Reshaping a minibinder against ureidoglycolate hydrolase

Let us begin with a tyrosine. It sat in a helix of our target, a bacterial ureidoglycolate hydrolase, at a site made mostly of loops, and side chains from distant parts of an 80-residue minibinder gathered around it. Nothing here was measured in an assay: the structures and all effects on binding were predicted by a model.

Here is the target sequence: MKTVHVQELSAEKFALYGTFADMLHAAGPHIGTDPIEFYRDMTTVYSPCASVGLSITKVYRRPLVIDTYKYHNTCAEAMLPLDGDTYIHVAPAGPADHVPYDEVEVFRVPKGTMVTLRPGVWHHGPFCVDTDSLQTLIILPERLYAYDCTVLTAPEADKLRIEA

And here is the starting binder: SLDKFGNYDELTPEQLVEFHDEASRVFVRAQARFNADVAKYYGLTIKEFLAEQAKNLEAMFKAKGWPFKQEIIDEEIAKV

Folding the sequences together gives this model.
Amino acid sequence: MKTVHVQELSAEKFALYGTFADMLHAAGPHIGTDPIEFYRDMTTVYSPCASVGLSITKVYRRPLVIDTYKYHNTCAEAMLPLDGDTYIHVAPAGPADHVPYDEVEVFRVPKGTMVTLRPGVWHHGPFCVDTDSLQTLIILPERLYAYDCTVLTAPEADKLRIEA
Amino acid sequence: SLDKFGNYDELTPEQLVEFHDEASRVFVRAQARFNADVAKYYGLTIKEFLAEQAKNLEAMFKAKGWPFKQEIIDEEIAKV
Repeated sequence: MKTVHVQELSAEKFALYGTFADMLHAAGPHIGTDPIEFYRDMTTVYSPCASVGLSITKVYRRPLVIDTYKYHNTCAEAMLPLDGDTYIHVAPAGPADHVPYDEVEVFRVPKGTMVTLRPGVWHHGPFCVDTDSLQTLIILPERLYAYDCTVLTAPEADKLRIEA
Repeated sequence: SLDKFGNYDELTPEQLVEFHDEASRVFVRAQARFNADVAKYYGLTIKEFLAEQAKNLEAMFKAKGWPFKQEIIDEEIAKV
């Protein structure tokens, strides 16, 4: 089984997949000063509809084997791990008839860092890092799962192991 | 925009066709807006990339039993 090493987030390394922002240590453009500072638009989520759903993906500790991929065609997706760090896997947006297994990358997303994925980016996760379970806030258009969710399972020969 | 349709689960068959047609237009617009760098990574123009990505949308529509209309895709790509 081929392995993929975990990378730390950086704007350069994540550029093909999207953006990210540390929601616990806000920095950058803001409105106001002490005692109230508003850090505006730290990352954004493209939605083709006005209502967005706020959801939780809860995962339990499992083997660090990448076997599942999904993507969304019409929107971005935000992921925010609430109670622990996570690993996520991503690949550049591409044709539906095969997953680009040789281009899969894995990133460590710290607790409280929001990731926003481009439309069409192959992804899944989250994986537990140091905890037995993990709750990740998901922001997507309301009811997206009814009309824009494709899930693919990798053949055994194409499964990847995450190596921290 | 998909807002005009309200609750997807309550759409009539006629409204579902219109919804999926509009979703096809949104697909092209969203991919074109955000994925020029991804097209470049594959050595494609944005229009070539969108035509390849439309196969993802077609595969999903076929799997769900939804009518796929290539003419809507072609029309939206032409506007890019």

That tyrosine was Y147. Each variant was built on the best design so far, which I will call the template.

The first variant changed helix 1 with F27D, A30S, R33E and Y41A. On the target, F27 had touched N73, A30 had met Y46, T74 and P119, and R33 had grazed Y46. Binder Y41 had lain against target L16 and P92 and hydrogen-bonded to E103. Introduced together, these substitutions were a large setback for predicted binding. The model could not place the binder reliably, perhaps because nonpolar contact had been traded for acidic and smaller side chains.

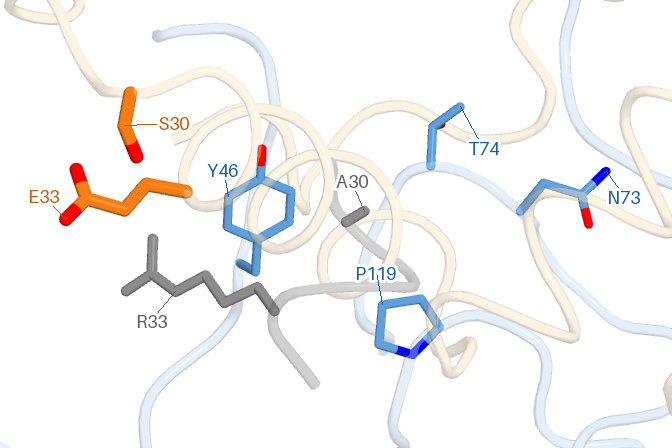
A30S and R33E laid onto the earlier pose, with old side chains gray, new ones orange, and target Y46, N73, T74 and P119 blue. The close-ups each come from a single predicted structure, whose polar contacts are dashed; the text follows the consensus of the predictions, so the two can differ.

Next came Q53R in helix 2, where the glutamine had hydrogen-bonded to the backbone of target G94. Versus the template, this variant was predicted to be the stronger binder, and it became the new template. The arginine kept that bond and added one to target N73, probably because its longer side chain could bridge the two loops.

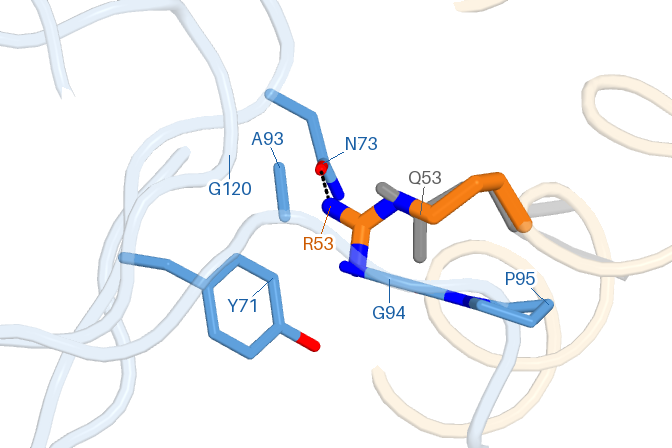
Q53R with target N73, G94 and P95.

Now consider V26I, F27I and D37M in helix 1, with L44D in the following loop. V26 had touched target P48 and T74, F27 target N73, and L44 target P95, while D37 had formed a salt bridge with target R118. In the model, this combination strongly disfavored binding. No dependable arrangement of the complex emerged. Removing the salt bridge may have contributed, but I cannot separate the four substitutions.

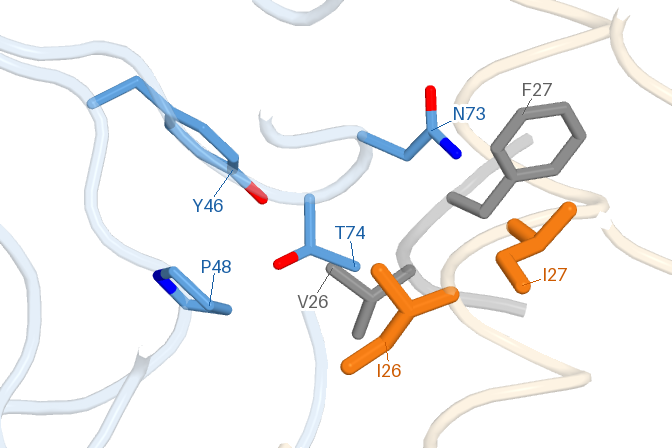
V26I and F27I laid onto the earlier pose, near target P48, N73 and T74.

Another variant paired D3P with F34A. D3, in the opening loop, had touched target C49 and A50 and bonded to the A50 backbone. F34, in helix 1, had rested on target Y46 and P119. Our model estimated that the pair diminished binding. The proline made no lasting contact, the alanine kept P119 but lost Y46, and binder D37 lost its salt bridge. Either substitution could have been responsible.

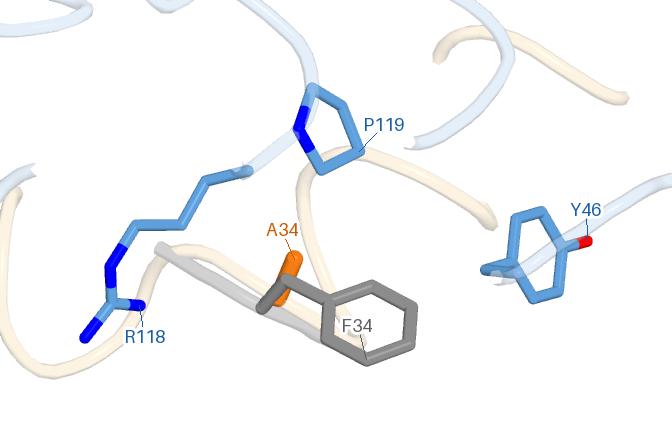
F34A with target Y46, R118 and P119.

Farther along helix 1 came V38F and Y41K. In the template, the valine had touched target R118 and the tyrosine target L16. Predicted affinity improved, and both substitutions were carried forward. The phenylalanine spread across target L16, P92, A93, R118 and V121, while the lysine lay along P92 and formed a salt bridge with E103. Plausibly the ring filled a largely nonpolar patch and the charge suited its edge, though neither was tested alone.

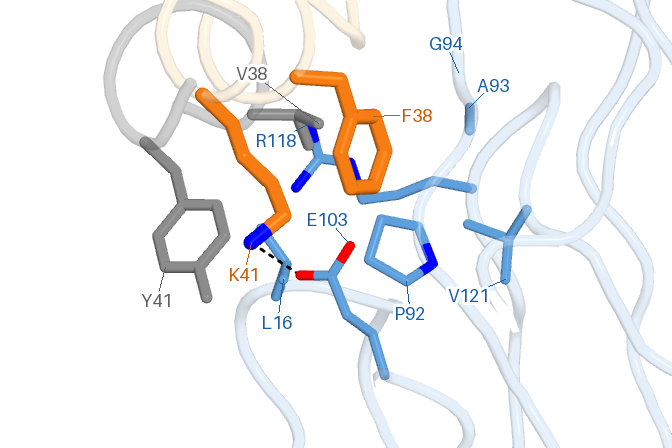
V38F and Y41K with target L16, P92, A93, E103, R118 and V121.

The next variant combined L2Y, L44E, E52R and R53Q. L2, in the opening loop, had touched target P48 and Y147. The other three had all leaned on target P95, with R53 also bridging target N73 and G94. Computed binding fell sharply. The tyrosine added contact with target C49, but binder E44 let go, R52 only skimmed the surface, and Q53 made neither bridging bond. I suspect the looser hold around P95 mattered.

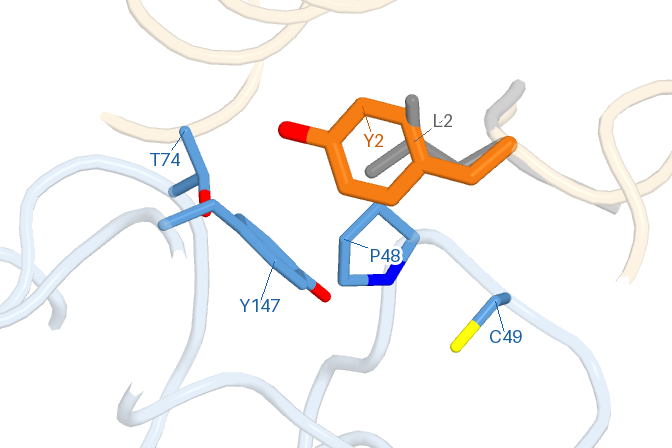
L2Y with target P48, C49 and Y147.

What about L2V alone? Besides touching target P48 and Y147, the leucine had shared a backbone hydrogen bond with P48. Introduced into this binder, valine was a roughly neutral change for predicted binding, so the template stayed. Only the backbone bond survived, which suggests that the leucine side chain had contributed little.

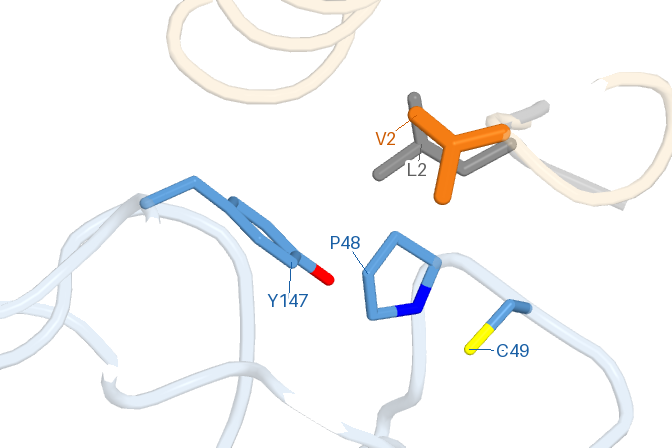
L2V with target P48, C49 and Y147.

Then came L57K in helix 2, where the leucine had only brushed target N73. Against the template, this variant was predicted to be much the weaker binder. The lysine found no steady partner, and binder Y8 lost contact with target R143. Those small changes do not explain so large a drop, although the leucine might have supported the binder's own fold.

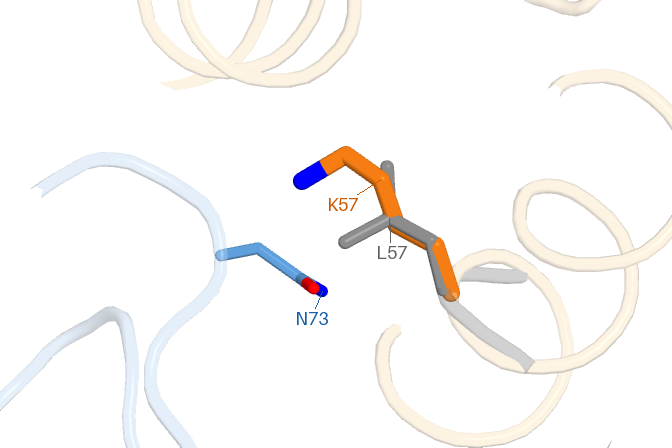
L57K near target N73.

Back in helix 1, A30V came with N35L. The alanine had touched target Y46 and T74, and the asparagine had hydrogen-bonded to target R118 and the P119 backbone. The pair had an approximately neutral influence on modelled binding and was not kept. Valine reached P119 as well, while leucine gave up the hydrogen bonds. A gain may have offset a loss, or both may have been minor.

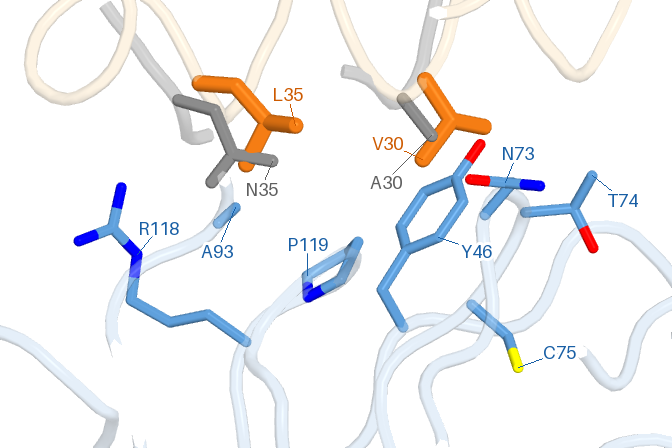
A30V and N35L with target Y46, T74, R118 and P119.

R53Q was then tried alone, replacing the arginine that bonded to target N73 and G94 and rested on P95. Our model estimated that it greatly diminished binding. Glutamine still engaged G94 and P95 but not N73, and binder N56 lost a hydrogen bond to target D97. With the exchange now tested in both directions, the reach to N73 looked the likeliest advantage of arginine.

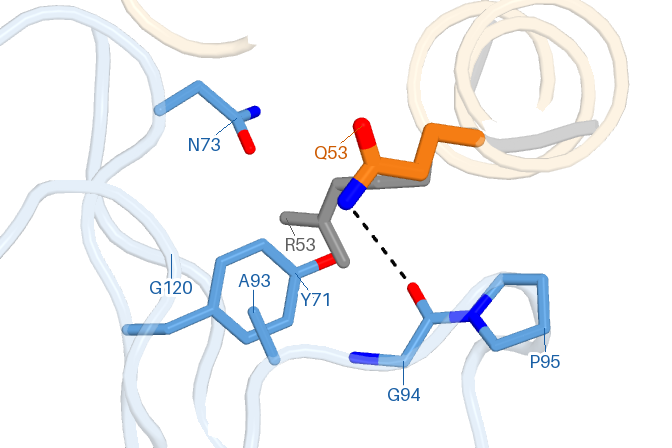
R53Q with target N73, G94 and P95.

In the opening loop, L2Q and D3E replaced the leucine beside target P48 and Y147 and the aspartate beside target C49 and A50. Predicted affinity was essentially unchanged, and the template stood. Glutamine touched C49, glutamate made only glancing contact, and binder S1 took over bonding to the P48 backbone. This end of the chain seemed able to rearrange.

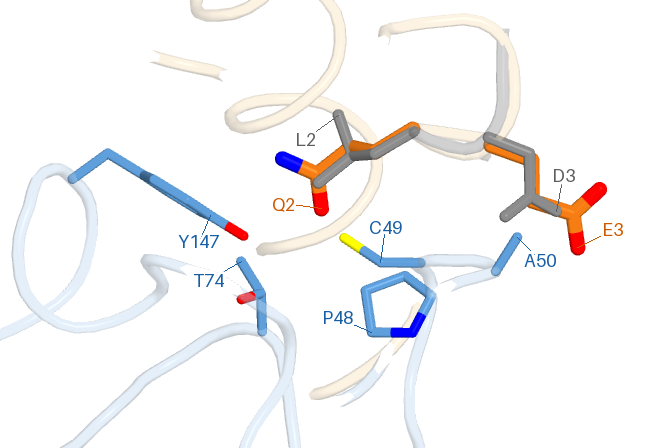
L2Q and D3E with target P48, C49, A50 and Y147.

Now take F34E with L44M. The phenylalanine had covered target Y46 and P119, with a backbone hydrogen bond to R118, and the leucine had touched target P95. Binding, as far as the model could tell, was reduced. Methionine preserved the P95 contact, whereas glutamate held only P119. Both variants that removed this ring lost its contact with Y46, which pointed to its value, though each carried a second substitution.

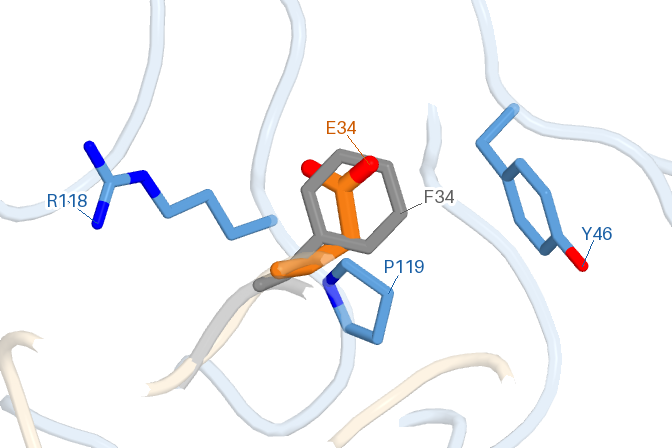
F34E with target Y46, R118 and P119.

E52W replaced a helix 2 glutamate that had lain against target P95. In this binder, it was a major setback for predicted binding. The tryptophan touched target G94 and P95, and binder N56 gained hydrogen bonds, but binder Y42 lost its hold on G94 and P95. The bulky ring may have displaced a useful neighbor.

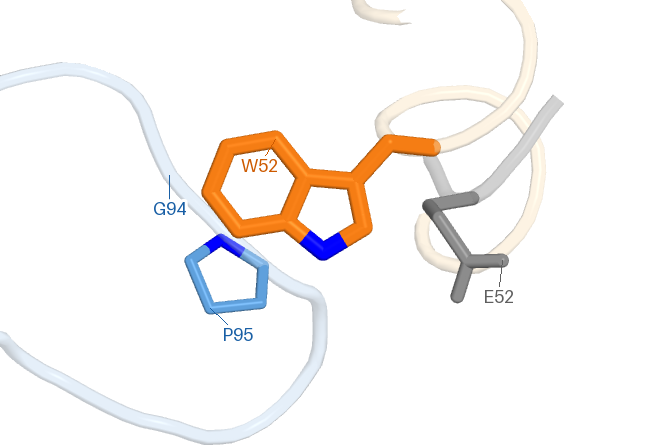
E52W with target G94 and P95.

N7D changed a loop asparagine that had just grazed target E142. Versus the template, this variant was expected to be the weaker binder. The aspartate did form a salt bridge with target R143, while binder Y8 lost contact with that arginine. The contacts leave the result unexplained, though repulsion from E142 is a possibility.

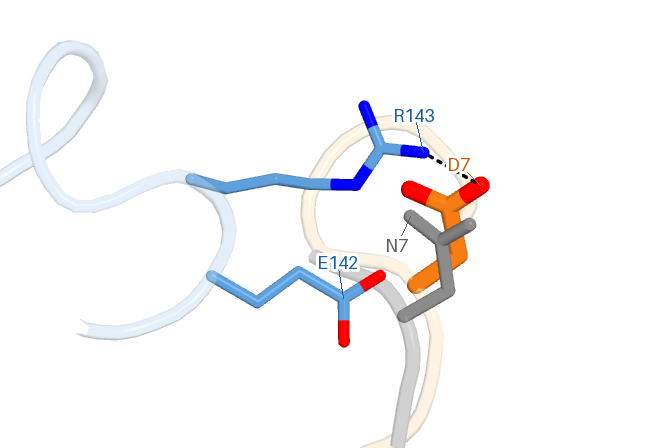
N7D with target E142 and R143.

Another variant joined A23L, S24M and A30V in helix 1 with W66F in a loop. A23 had scarcely reached target T74, S24 had no regular partner, A30 had met target Y46 and T74, and W66 had rested on target Y147. Together they favored binding in the model, and all entered the template. Binder L23 and F66 both touched target Y147, V30 added target P119, and M24 made no stable contact. Elsewhere, binder Y42 gained target P92 and a hydrogen bond to E103. Fuller nonpolar packing was a plausible cause, but no single substitution can take the credit.

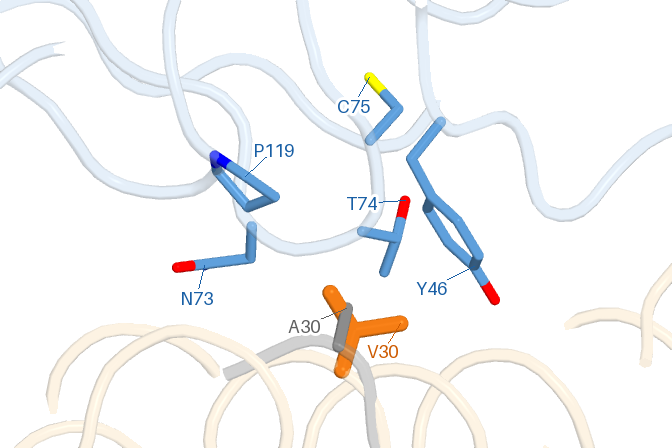
A30V with target Y46, T74 and P119.

Then came Y8L, L44P, E52D and F66M, all in loops except E52. Y8 had touched target A146 and Y147, F66 target Y147, and both L44 and E52 target P95. Our model estimated that the set severely diminished binding. It gave no trustworthy placement, so I can only suggest that losing the rings around Y147, or constraining a loop with proline, did harm.

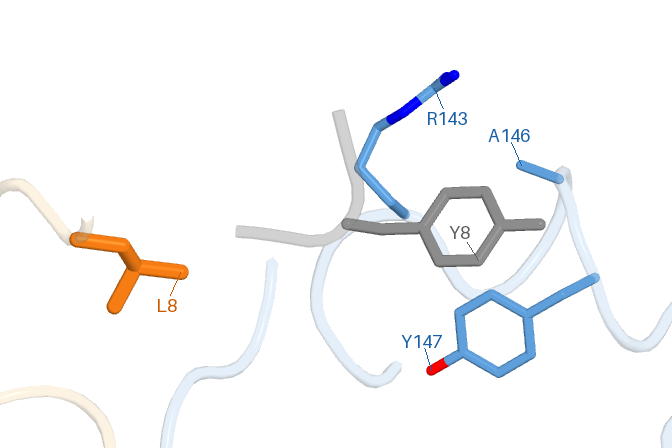
Y8L laid onto the earlier pose, near target R143, A146 and Y147.

The best design therefore carried A23L, S24M, A30V, V38F, Y41K, Q53R and W66F. Its interface was modelled with confidence, and it was predicted to bind far better than the start.

Here is its sequence: SLDKFGNYDELTPEQLVEFHDELMRVFVRVQARFNADFAKKYGLTIKEFLAERAKNLEAMFKAKGFPFKQEIIDEEIAKV

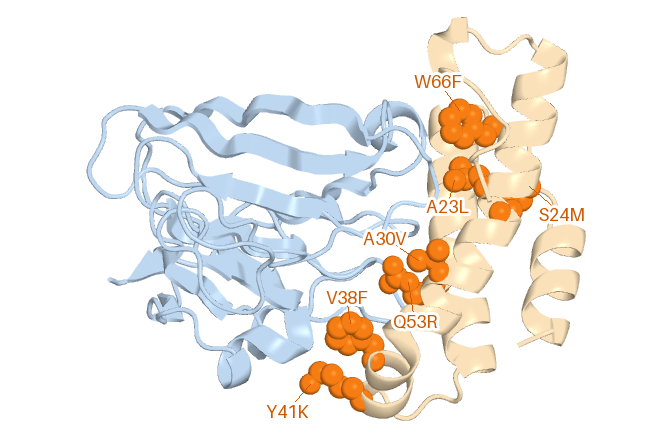
The whole final complex, with the target pale blue, the binder pale orange, and side chains that differ from the start as orange spheres.

So what did this target want? Most clearly, the predictions favored arginine at binder position 53, linking target N73 to the G94 backbone. From grouped substitutions, they also favored phenylalanine at 34 against target Y46 and P119, phenylalanine at 38 on the patch around target L16 and V121, and lysine at 41 beside target E103. Around our opening tyrosine, Y147, the preferred design placed nonpolar and aromatic side chains, including those at binder positions 8, 23 and 66.

The predictions tolerated some change at binder positions 2 and 3. They argued against tryptophan at 52, glutamine at 53, lysine at 57 and aspartate at 7, even where that added a contact, and more tentatively against replacing the nonpolar contacts of helix 1 with acidic side chains.